Nanobody substitutions against a DUF2553 domain-containing protein

The starting design was a nanobody modelled with its CDR3 across the strands and loops of its target, a DUF2553 domain-containing protein from Neobacillus. All structures and binding outcomes here were predicted by computation, and none was measured.

Target: MDYSYEELVRDIKMGHEIEFSYKGKIYGTLNVKEGFGLGENNKEFVFYKNPQELLDNGTINGKKLKDIWDKVEIITIF

Starting design: QVQLVESGGGLVQAGGSLRLSCAASGSISNANAMGWYRQAPGKQRELVAAITSDGSINYADSVKGRFTLSRDNAKNTVYLQMNSLKPEDTAVYYCNVRLLGIYWGQGTQVTVSS

The predicted pose of the binder on its target:
């Protein structure tokens, strides 16, 4: 995996939206008028007030992005 | 939660036209963005055309002047009018809506023969 967690942090704070796979499912981050979202594609996302709250508190299967990032595969950076 | 169903794909000769439809199961009037992406075999999925909530439309350079994106909020439907089709337009076309999540349809095949 050539896309680091540090690069994710930078890109989310810049306003980019990232689509990635983890354990056979596809997830994404959003930067929309409702806030900064995290969730599985085709499902409603959980929203946070700012990028740092998403990074600190956002979970997939109960795990934070930092803890799973070595196991993800990037699909799209918007 | 929104479900998206694409239709209107098929086989067409070069120079021909197709109109794709994307019907949403719920309201799309407040979507942050909506549009179409496509994926050809062995390639990454790429933007074709997208419309934002303010009505601005962004087209990929390869389709400008040939494709027209539109929406009908009363029908919760997004359309892609594809004219002057070329073999390189062959791909699976996916509808995408950004609302309180990222929603994709299952895709509709477009095949353009020479």
């Amino acid at each position: 995996m050539d896309y680091s967690y540090e690069e994710l942090v930078r890109d989310i704070k810049m306003g980019h939206e990232i689509e990635f796979s983890y354990k056979g499912k596809i997830y994404g981050t959003l930067n929309v008028k409702e806030g900064f979202g995290l969730g599985e594609n085709n499902k409603e996302f959980v929203f946070y007030k700012n990028p740092q709250e998403l990074l600190d508190n956002g979970t997939i299967n109960g795990k934070k992005l930092k803890d799973i990032w070595d196991k993800v595969e990037i699909i799209t950076i918007f | 939660q929104v479900q998206l169903v694409e239709s209107g794909g098929g086989l067409v000769q070069a120079g021909g036209s197709l109109r794709l439809s994307c019907a949403a199961s719920g309201s799309i009037s407040n979507a942050n963005a909506m549009g179409w992406y496509r994926q050809a075999p062995g390639k990454q999925r790429e933007l074709v055309a997208a419309i934002t909530s303010d009505g601005s439309i962004n087209y990929a350079d390869s389709v400008k002047g040939r494709f027209t994106l539109s929406r009908d909020n009363a029908k919760n439907t997004v359309y892609l009018q594809m004219n002057s089709l070329k073999p390189e337009d062959t791909a699976v076309y996916y509808c995408n809506v950004r609302l309180l999540g990222i929603y994709w349809g299952q895709g509709t095949q477009v095949t353009v023969s020479s």

Numbering runs sequentially along each chain, not by an antibody scheme. In CDR3, Arg98 formed a salt bridge with the target's Glu17 and lay against its Leu30 and Phe78, while residues 100 to 103 followed the target loop from Asn41 to Phe45. CDR1 reached the target's Val32, Lys33 and Glu34. From the framework, Tyr37 met target Phe78, and Arg45 and Trp104 engaged target Glu19.

Each mutant was built from, and compared with, the best design so far, called the template.

1. The first mutant had phenylalanine in place of Ile102, a CDR3 residue that touched the target's Gly28, Leu30, Asn41 and Phe45 and made a backbone hydrogen bond with its Asn42. Predicted binding was weaker. The ring kept that bond and reached target residues 17 to 19, Thr29 and Phe78, but left Asn41, while binder Leu100 lost target Glu44. Its bulk probably nudged CDR3 out of position.

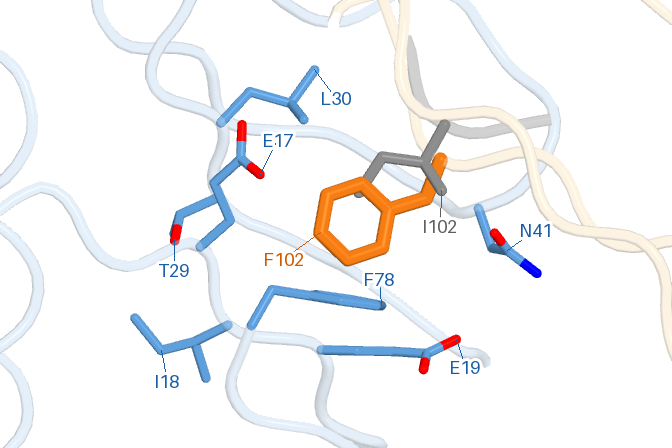
Phenylalanine in place of Ile102 near target Glu19, Leu30 and Phe78, with the old side chain gray, the new one orange and the target blue. These views use one predicted model apiece and draw its polar contacts as dashes; the discussion ignores those that don't recur across predictions.

2. Arginine went in place of Asn32, which touched target Val32 and hydrogen-bonded to Lys33 and Glu34, and serine in place of Leu99, which grazed target Leu30, Val32 and Glu34. The modelled interface deteriorated. Arg32 kept only Val32, and Ser99 brushed target Leu30 and Phe47. The lost hydrogen bonds may have contributed, but the two effects could not be separated here.

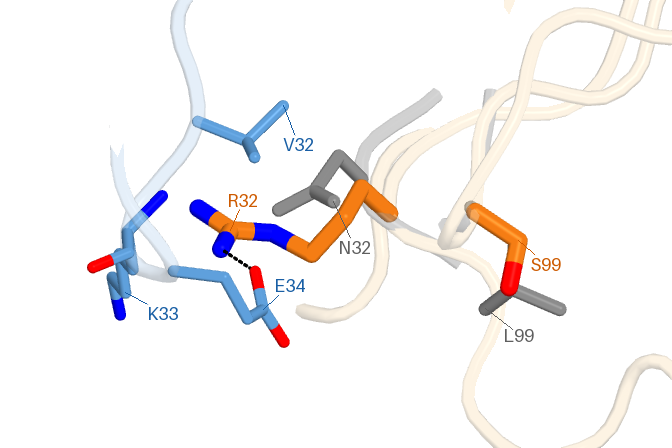
Arginine in place of Asn32 and serine in place of Leu99, with target Val32, Lys33 and Glu34.

3. Phenylalanine was put in place of both Asn30, which hydrogen-bonded to target Lys33 through backbone, and Tyr103, which rested against target Asn42 and Lys43. Predicted binding was much weaker. The nanobody could not be placed reliably, leaving no contacts to show which ring was responsible.

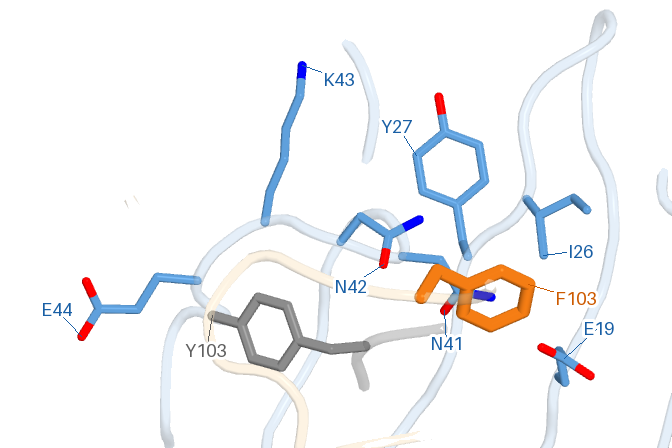
Phenylalanine in place of Tyr103, laid onto the template's pose near target Asn42, Lys43 and Glu44.

4. This mutant combined glycine in place of Asn30, the partner of target Lys33, with arginine in place of Ser53, a CDR2 residue with no consistent target contact. Predicted binding was essentially unchanged. Gly30 drifted out of contact and Arg53 only skimmed Lys33, suggesting that the hydrogen bond at position 30 was dispensable.

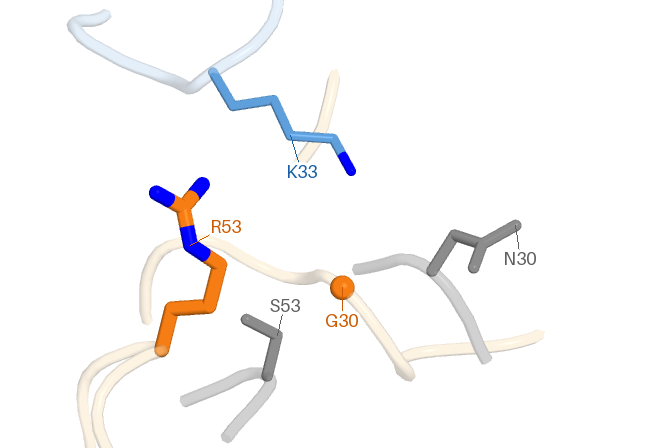
Arginine in place of Ser53 and glycine in place of Asn30, with target Lys33.

5. Arginine in place of Asn32 was tested alone, at the position contacting target Val32, Lys33 and Glu34. The modelled interface held about level. Arg32 again retained only Val32, so losing the hydrogen bonds seemed tolerable, and mutant 2's decline probably involved Ser99 or the combination.

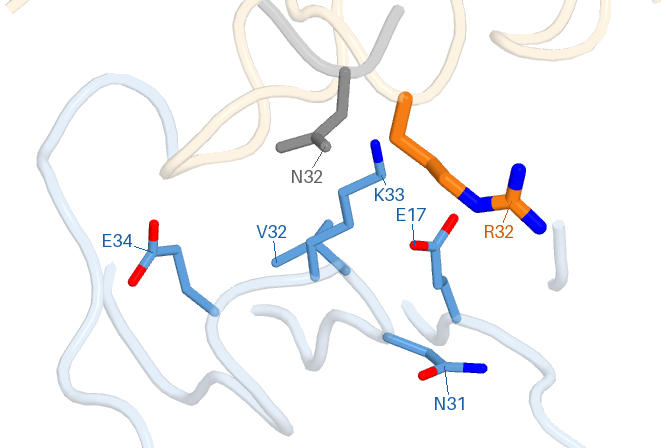
Arginine in place of Asn32, with target Glu17, Val32, Lys33 and Glu34.

6. Proline in place of Gly101, which lightly touched target Leu30, Lys43 and Phe45, came with serine in place of Tyr103, beside target Asn42 and Lys43. The modelled interface deteriorated sharply, and no dependable binding position emerged. Proline restricts the backbone and serine gives up the ring's surface, so either could have unsettled CDR3.

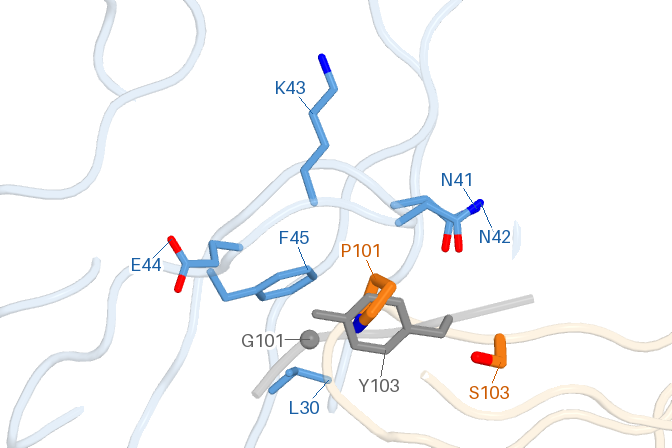
Proline in place of Gly101 and serine in place of Tyr103, with target Leu30 and Asn41 to Phe45.

7. Glycine was introduced in place of Asn30, bonded to target Lys33, and of Leu99, in marginal contact with target Leu30, Val32 and Glu34. The pair was expected neither to help nor to hurt. Gly30 grazed Lys33, and Gly99 grazed target Leu30, Val32 and Phe47. Neither original side chain appeared essential.

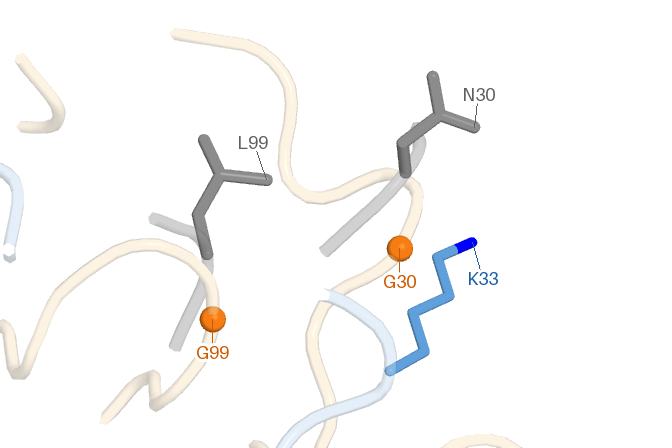
Glycine in place of Leu99 and Asn30, with target Lys33.

8. Arginine in place of Asn32, which contacted target residues 32 to 34, was joined by glutamine in place of Ile102, which lay against target Gly28, Leu30, Asn41 and Phe45. Predicted binding became far weaker, with no trustworthy pose. Since Arg32 alone had been neutral, suspicion fell on Gln102, whose polar amide would suit these largely hydrophobic surroundings poorly.

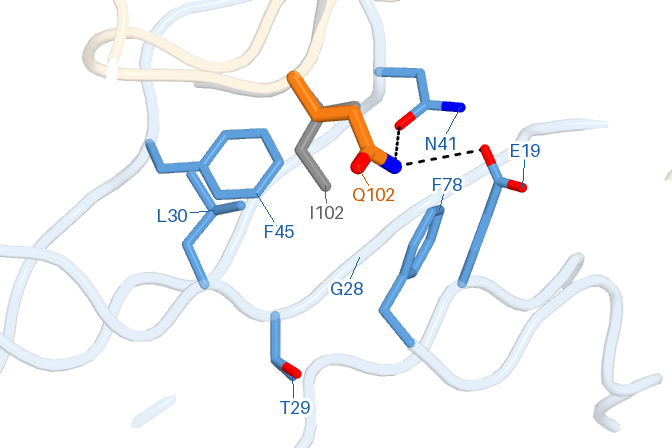
Glutamine in place of Ile102, with target Leu30, Asn41, Phe45 and Phe78.

9. The next mutant carried valine in place of Leu99, which brushed target Leu30, Val32 and Glu34, and serine in place of Tyr103, which leaned on target Asn42 and Lys43. These substitutions were expected to hurt badly. The complex was too uncertain to interpret, but Ser103, shared with mutant 6, was the likelier cause.

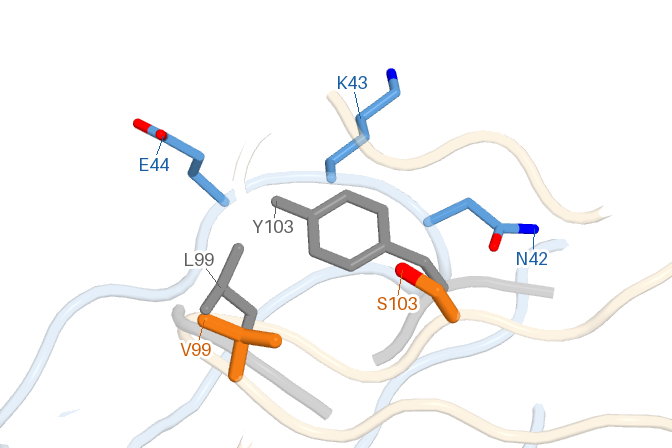
Serine in place of Tyr103 and valine in place of Leu99, with target Asn42, Lys43 and Glu44.

10. Glutamine stood in place of Asn30, next to target Lys33, and valine in place of Gly101, close to target Leu30, Lys43 and Phe45. The modelled interface deteriorated severely, and the nanobody's placement became unreliable. A branched side chain may not fit where glycine approached the target, although Gln30 could not be excluded.

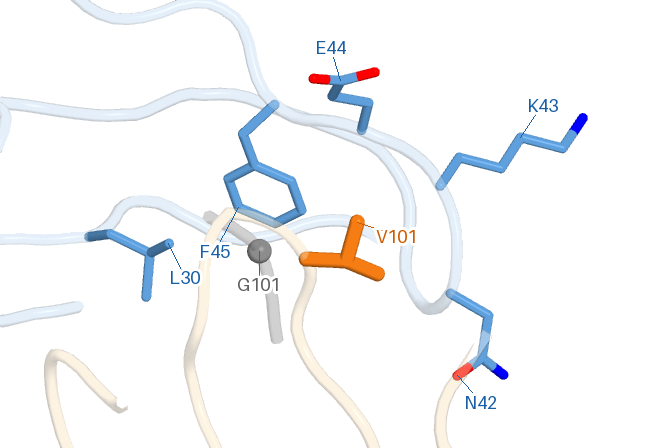
Valine in place of Gly101, with target Leu30, Lys43 and Phe45.

11. The sole substitution was arginine in place of Tyr103, whose ring lay along target Asn42 and Lys43. Predicted binding was much weaker, and no credible pose remained. Position 103 therefore mattered in its own right. A flexible, positively charged side chain was probably a poor replacement for a flat ring beside a lysine.

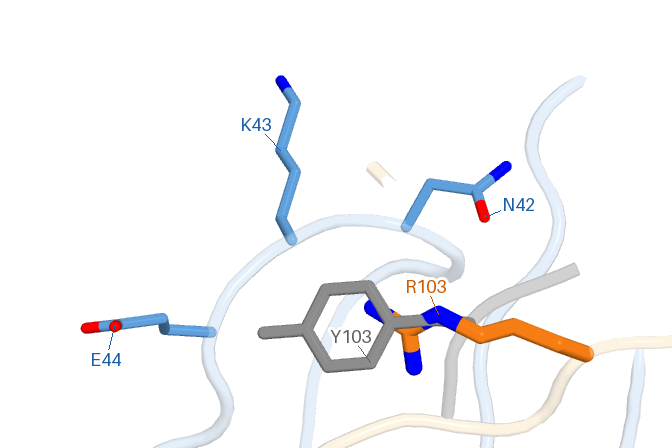
Arginine in place of Tyr103, with target Asn42, Lys43 and Glu44.

12. Phenylalanine in place of Tyr103 was now tried alone, at the same contact with target Asn42 and Lys43. Predicted binding stayed about the same. Phe103 preserved both contacts, so the hydroxyl seemed unnecessary. This pointed to Phe30, alone or in combination, as the trouble in mutant 3.

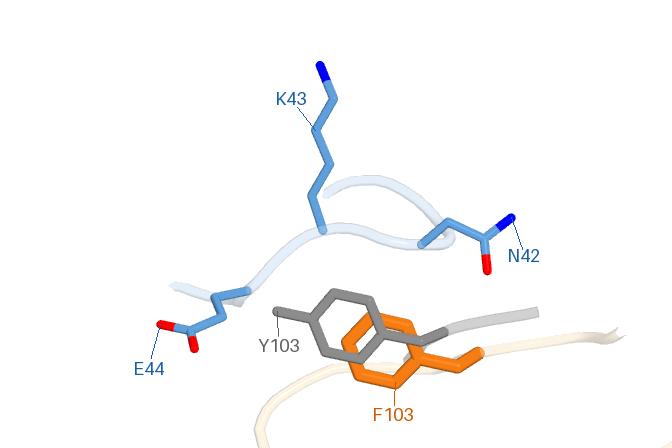
Phenylalanine in place of Tyr103, with target Asn42, Lys43 and Glu44.

13. Arginine went in place of Leu100, which touched target Glu34, Glu44 and Phe47 and paired its backbone with Phe45. Leucine went in place of Ile102, which sat against target Gly28, Leu30, Asn41 and Phe45. The modelled interface improved, and this mutant became the template. Arg100 formed salt bridges with both glutamates, while Leu102 exchanged Gly28 and Leu30 for target Glu19 and Phe78. Both kept their backbone hydrogen bonds. Matching the charge of the acidic patch was a plausible reason, but neither substitution was tested alone.

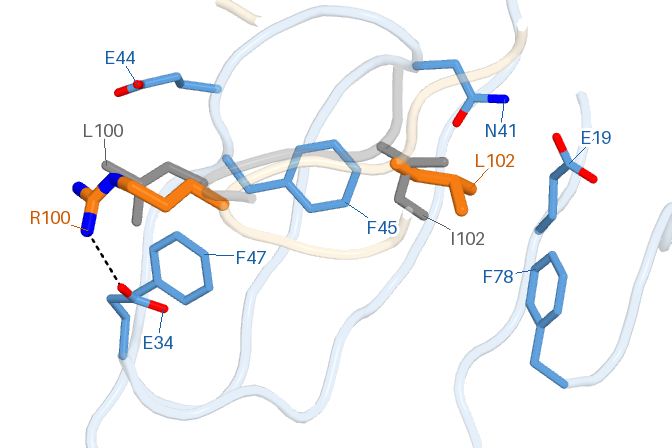
Leucine in place of Ile102 and arginine in place of Leu100, with target Glu34, Glu44, Phe45 and Phe78.

14. Methionine in place of Gly101, which skimmed target Leu30, Lys43 and Phe45, accompanied tyrosine in place of Leu102, which contacted target Glu19, Asn41, Phe45 and Phe78. The pair was expected to hurt greatly, and it yielded no reliable complex. Both side chains were larger, so crowding was a reasonable guess.

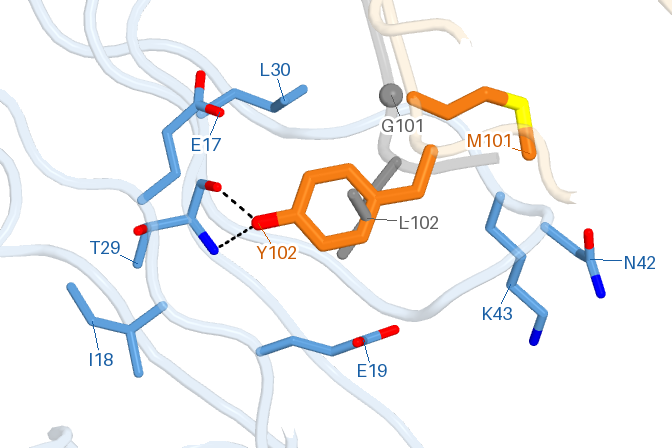
Tyrosine in place of Leu102 and methionine in place of Gly101, with target Glu19, Leu30 and Lys43.

15. Leucine was tried in place of Tyr103, which still lay against target Asn42 and Lys43. The modelled interface deteriorated. Leu103 held Asn42 but lost Lys43, and a new hydrogen bond from binder Gln1 to the Asn42 backbone did not make up the difference. An aromatic ring apparently covered this loop better.

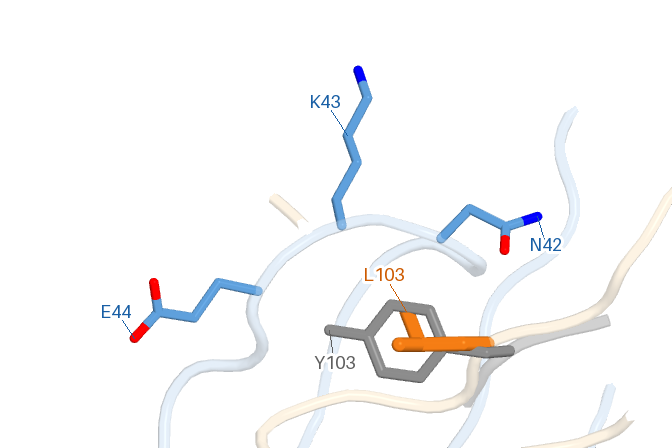
Leucine in place of Tyr103, with target Asn42, Lys43 and Glu44.

16. Arginine in place of Asn32 returned on the current template, where the asparagine touched target Val32 and hydrogen-bonded to target Glu17 and the backbone of Asn31. Predicted binding was stronger, and the substitution was carried forward. Arg32 kept those partners and formed a salt bridge with Glu17. The substitution that was neutral in mutant 5 probably helped here because position 32 now lay within reach of that glutamate.

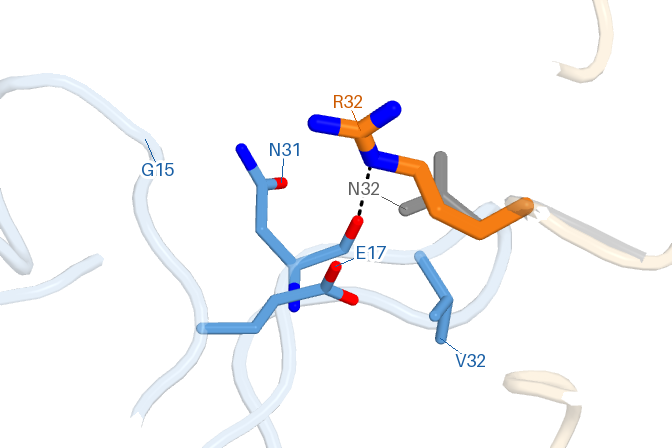
Arginine in place of Asn32, with target Gly15, Glu17, Asn31 and Val32.

17. Glycine in place of Asn30, by now only grazing target Lys33, was combined with serine in place of Leu99, loosely touching target Leu30, Val32, Glu34 and Phe47. The modelled interface improved, and both substitutions entered the template. Gly30 still grazed Lys33, and Ser99 kept the light contacts except Glu34. These contacts did not explain the gain, and the contrast with mutant 2 suggested that context mattered.

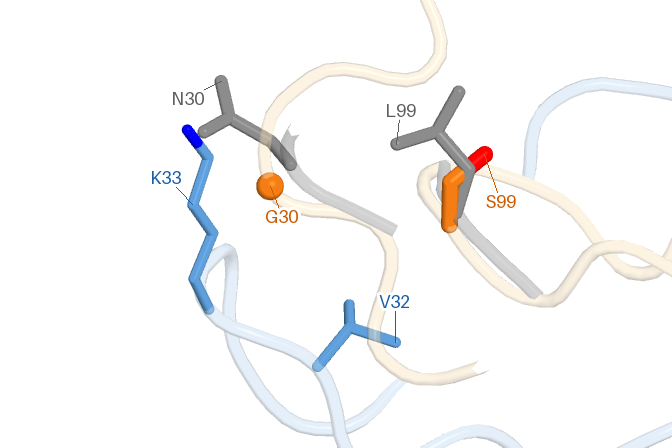
Serine in place of Leu99 and glycine in place of Asn30, with target Val32 and Lys33.

18. Lysine was put in place of Arg98, which bridged to target Glu17 and lay across Leu30 and Phe78, and arginine in place of Gly101, near target Leu30, Lys43 and Phe45. Predicted binding was far weaker, with no settled pose. Lysine keeps the charge but lacks arginine's flat guanidinium group, and Arg101 may have been too bulky. Either could have been responsible.

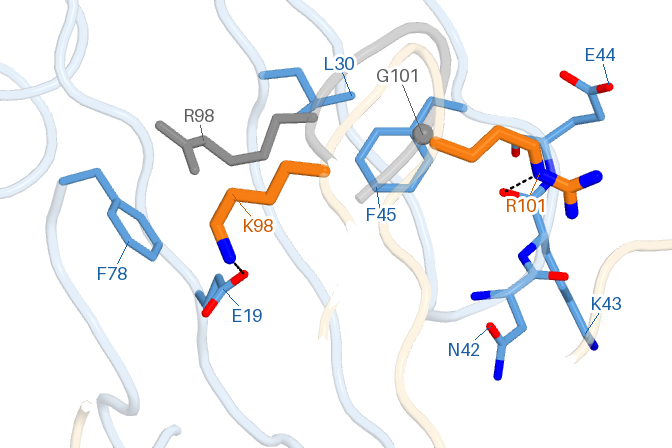
Lysine in place of Arg98 and arginine in place of Gly101, with target Leu30, Lys43, Phe45 and Phe78.

The best design overall was mutant 17, carrying Gly30, Arg32, Ser99, Arg100 and Leu102. Its modelled interface was confidently predicted and greatly improved over the start.

Final design: QVQLVESGGGLVQAGGSLRLSCAASGSISGARAMGWYRQAPGKQRELVAAITSDGSINYADSVKGRFTLSRDNAKNTVYLQMNSLKPEDTAVYYCNVRSRGLYWGQGTQVTVSS

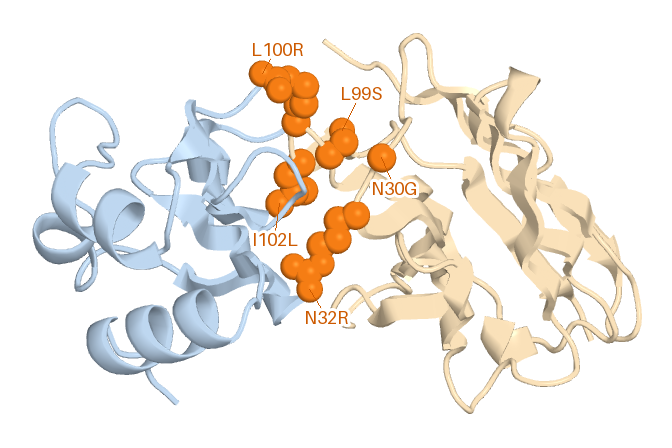
The final complex, with the target pale blue, the binder pale orange and side chains that differ from the start as orange spheres.

The predictions favored a binder that met this target's glutamates with arginines: Arg32 and Arg98 at target Glu17, and Arg100 between target Glu34 and Glu44. Position 102 suited a medium-sized aliphatic side chain, with leucine lying against target Leu30, Phe45 and Phe78. Position 103 called for tyrosine or phenylalanine along target Asn42 and Lys43. Backbone hydrogen bonds from binder residues 100, 102 and 104 held the target loop at Phe45 and Asn42, while the framework's Tyr37 and Trp104 covered target Phe78 and Trp104 also bonded to Glu19. Small residues were acceptable at the peripheral binder positions 30 and 99.

The predictions disfavored non-aromatic residues at binder position 103 and aromatic or polar ones at 102. Replacing Gly101 or Arg98, or enlarging residue 30, also accompanied large predicted losses, though only in double mutants, so those cautions are less certain.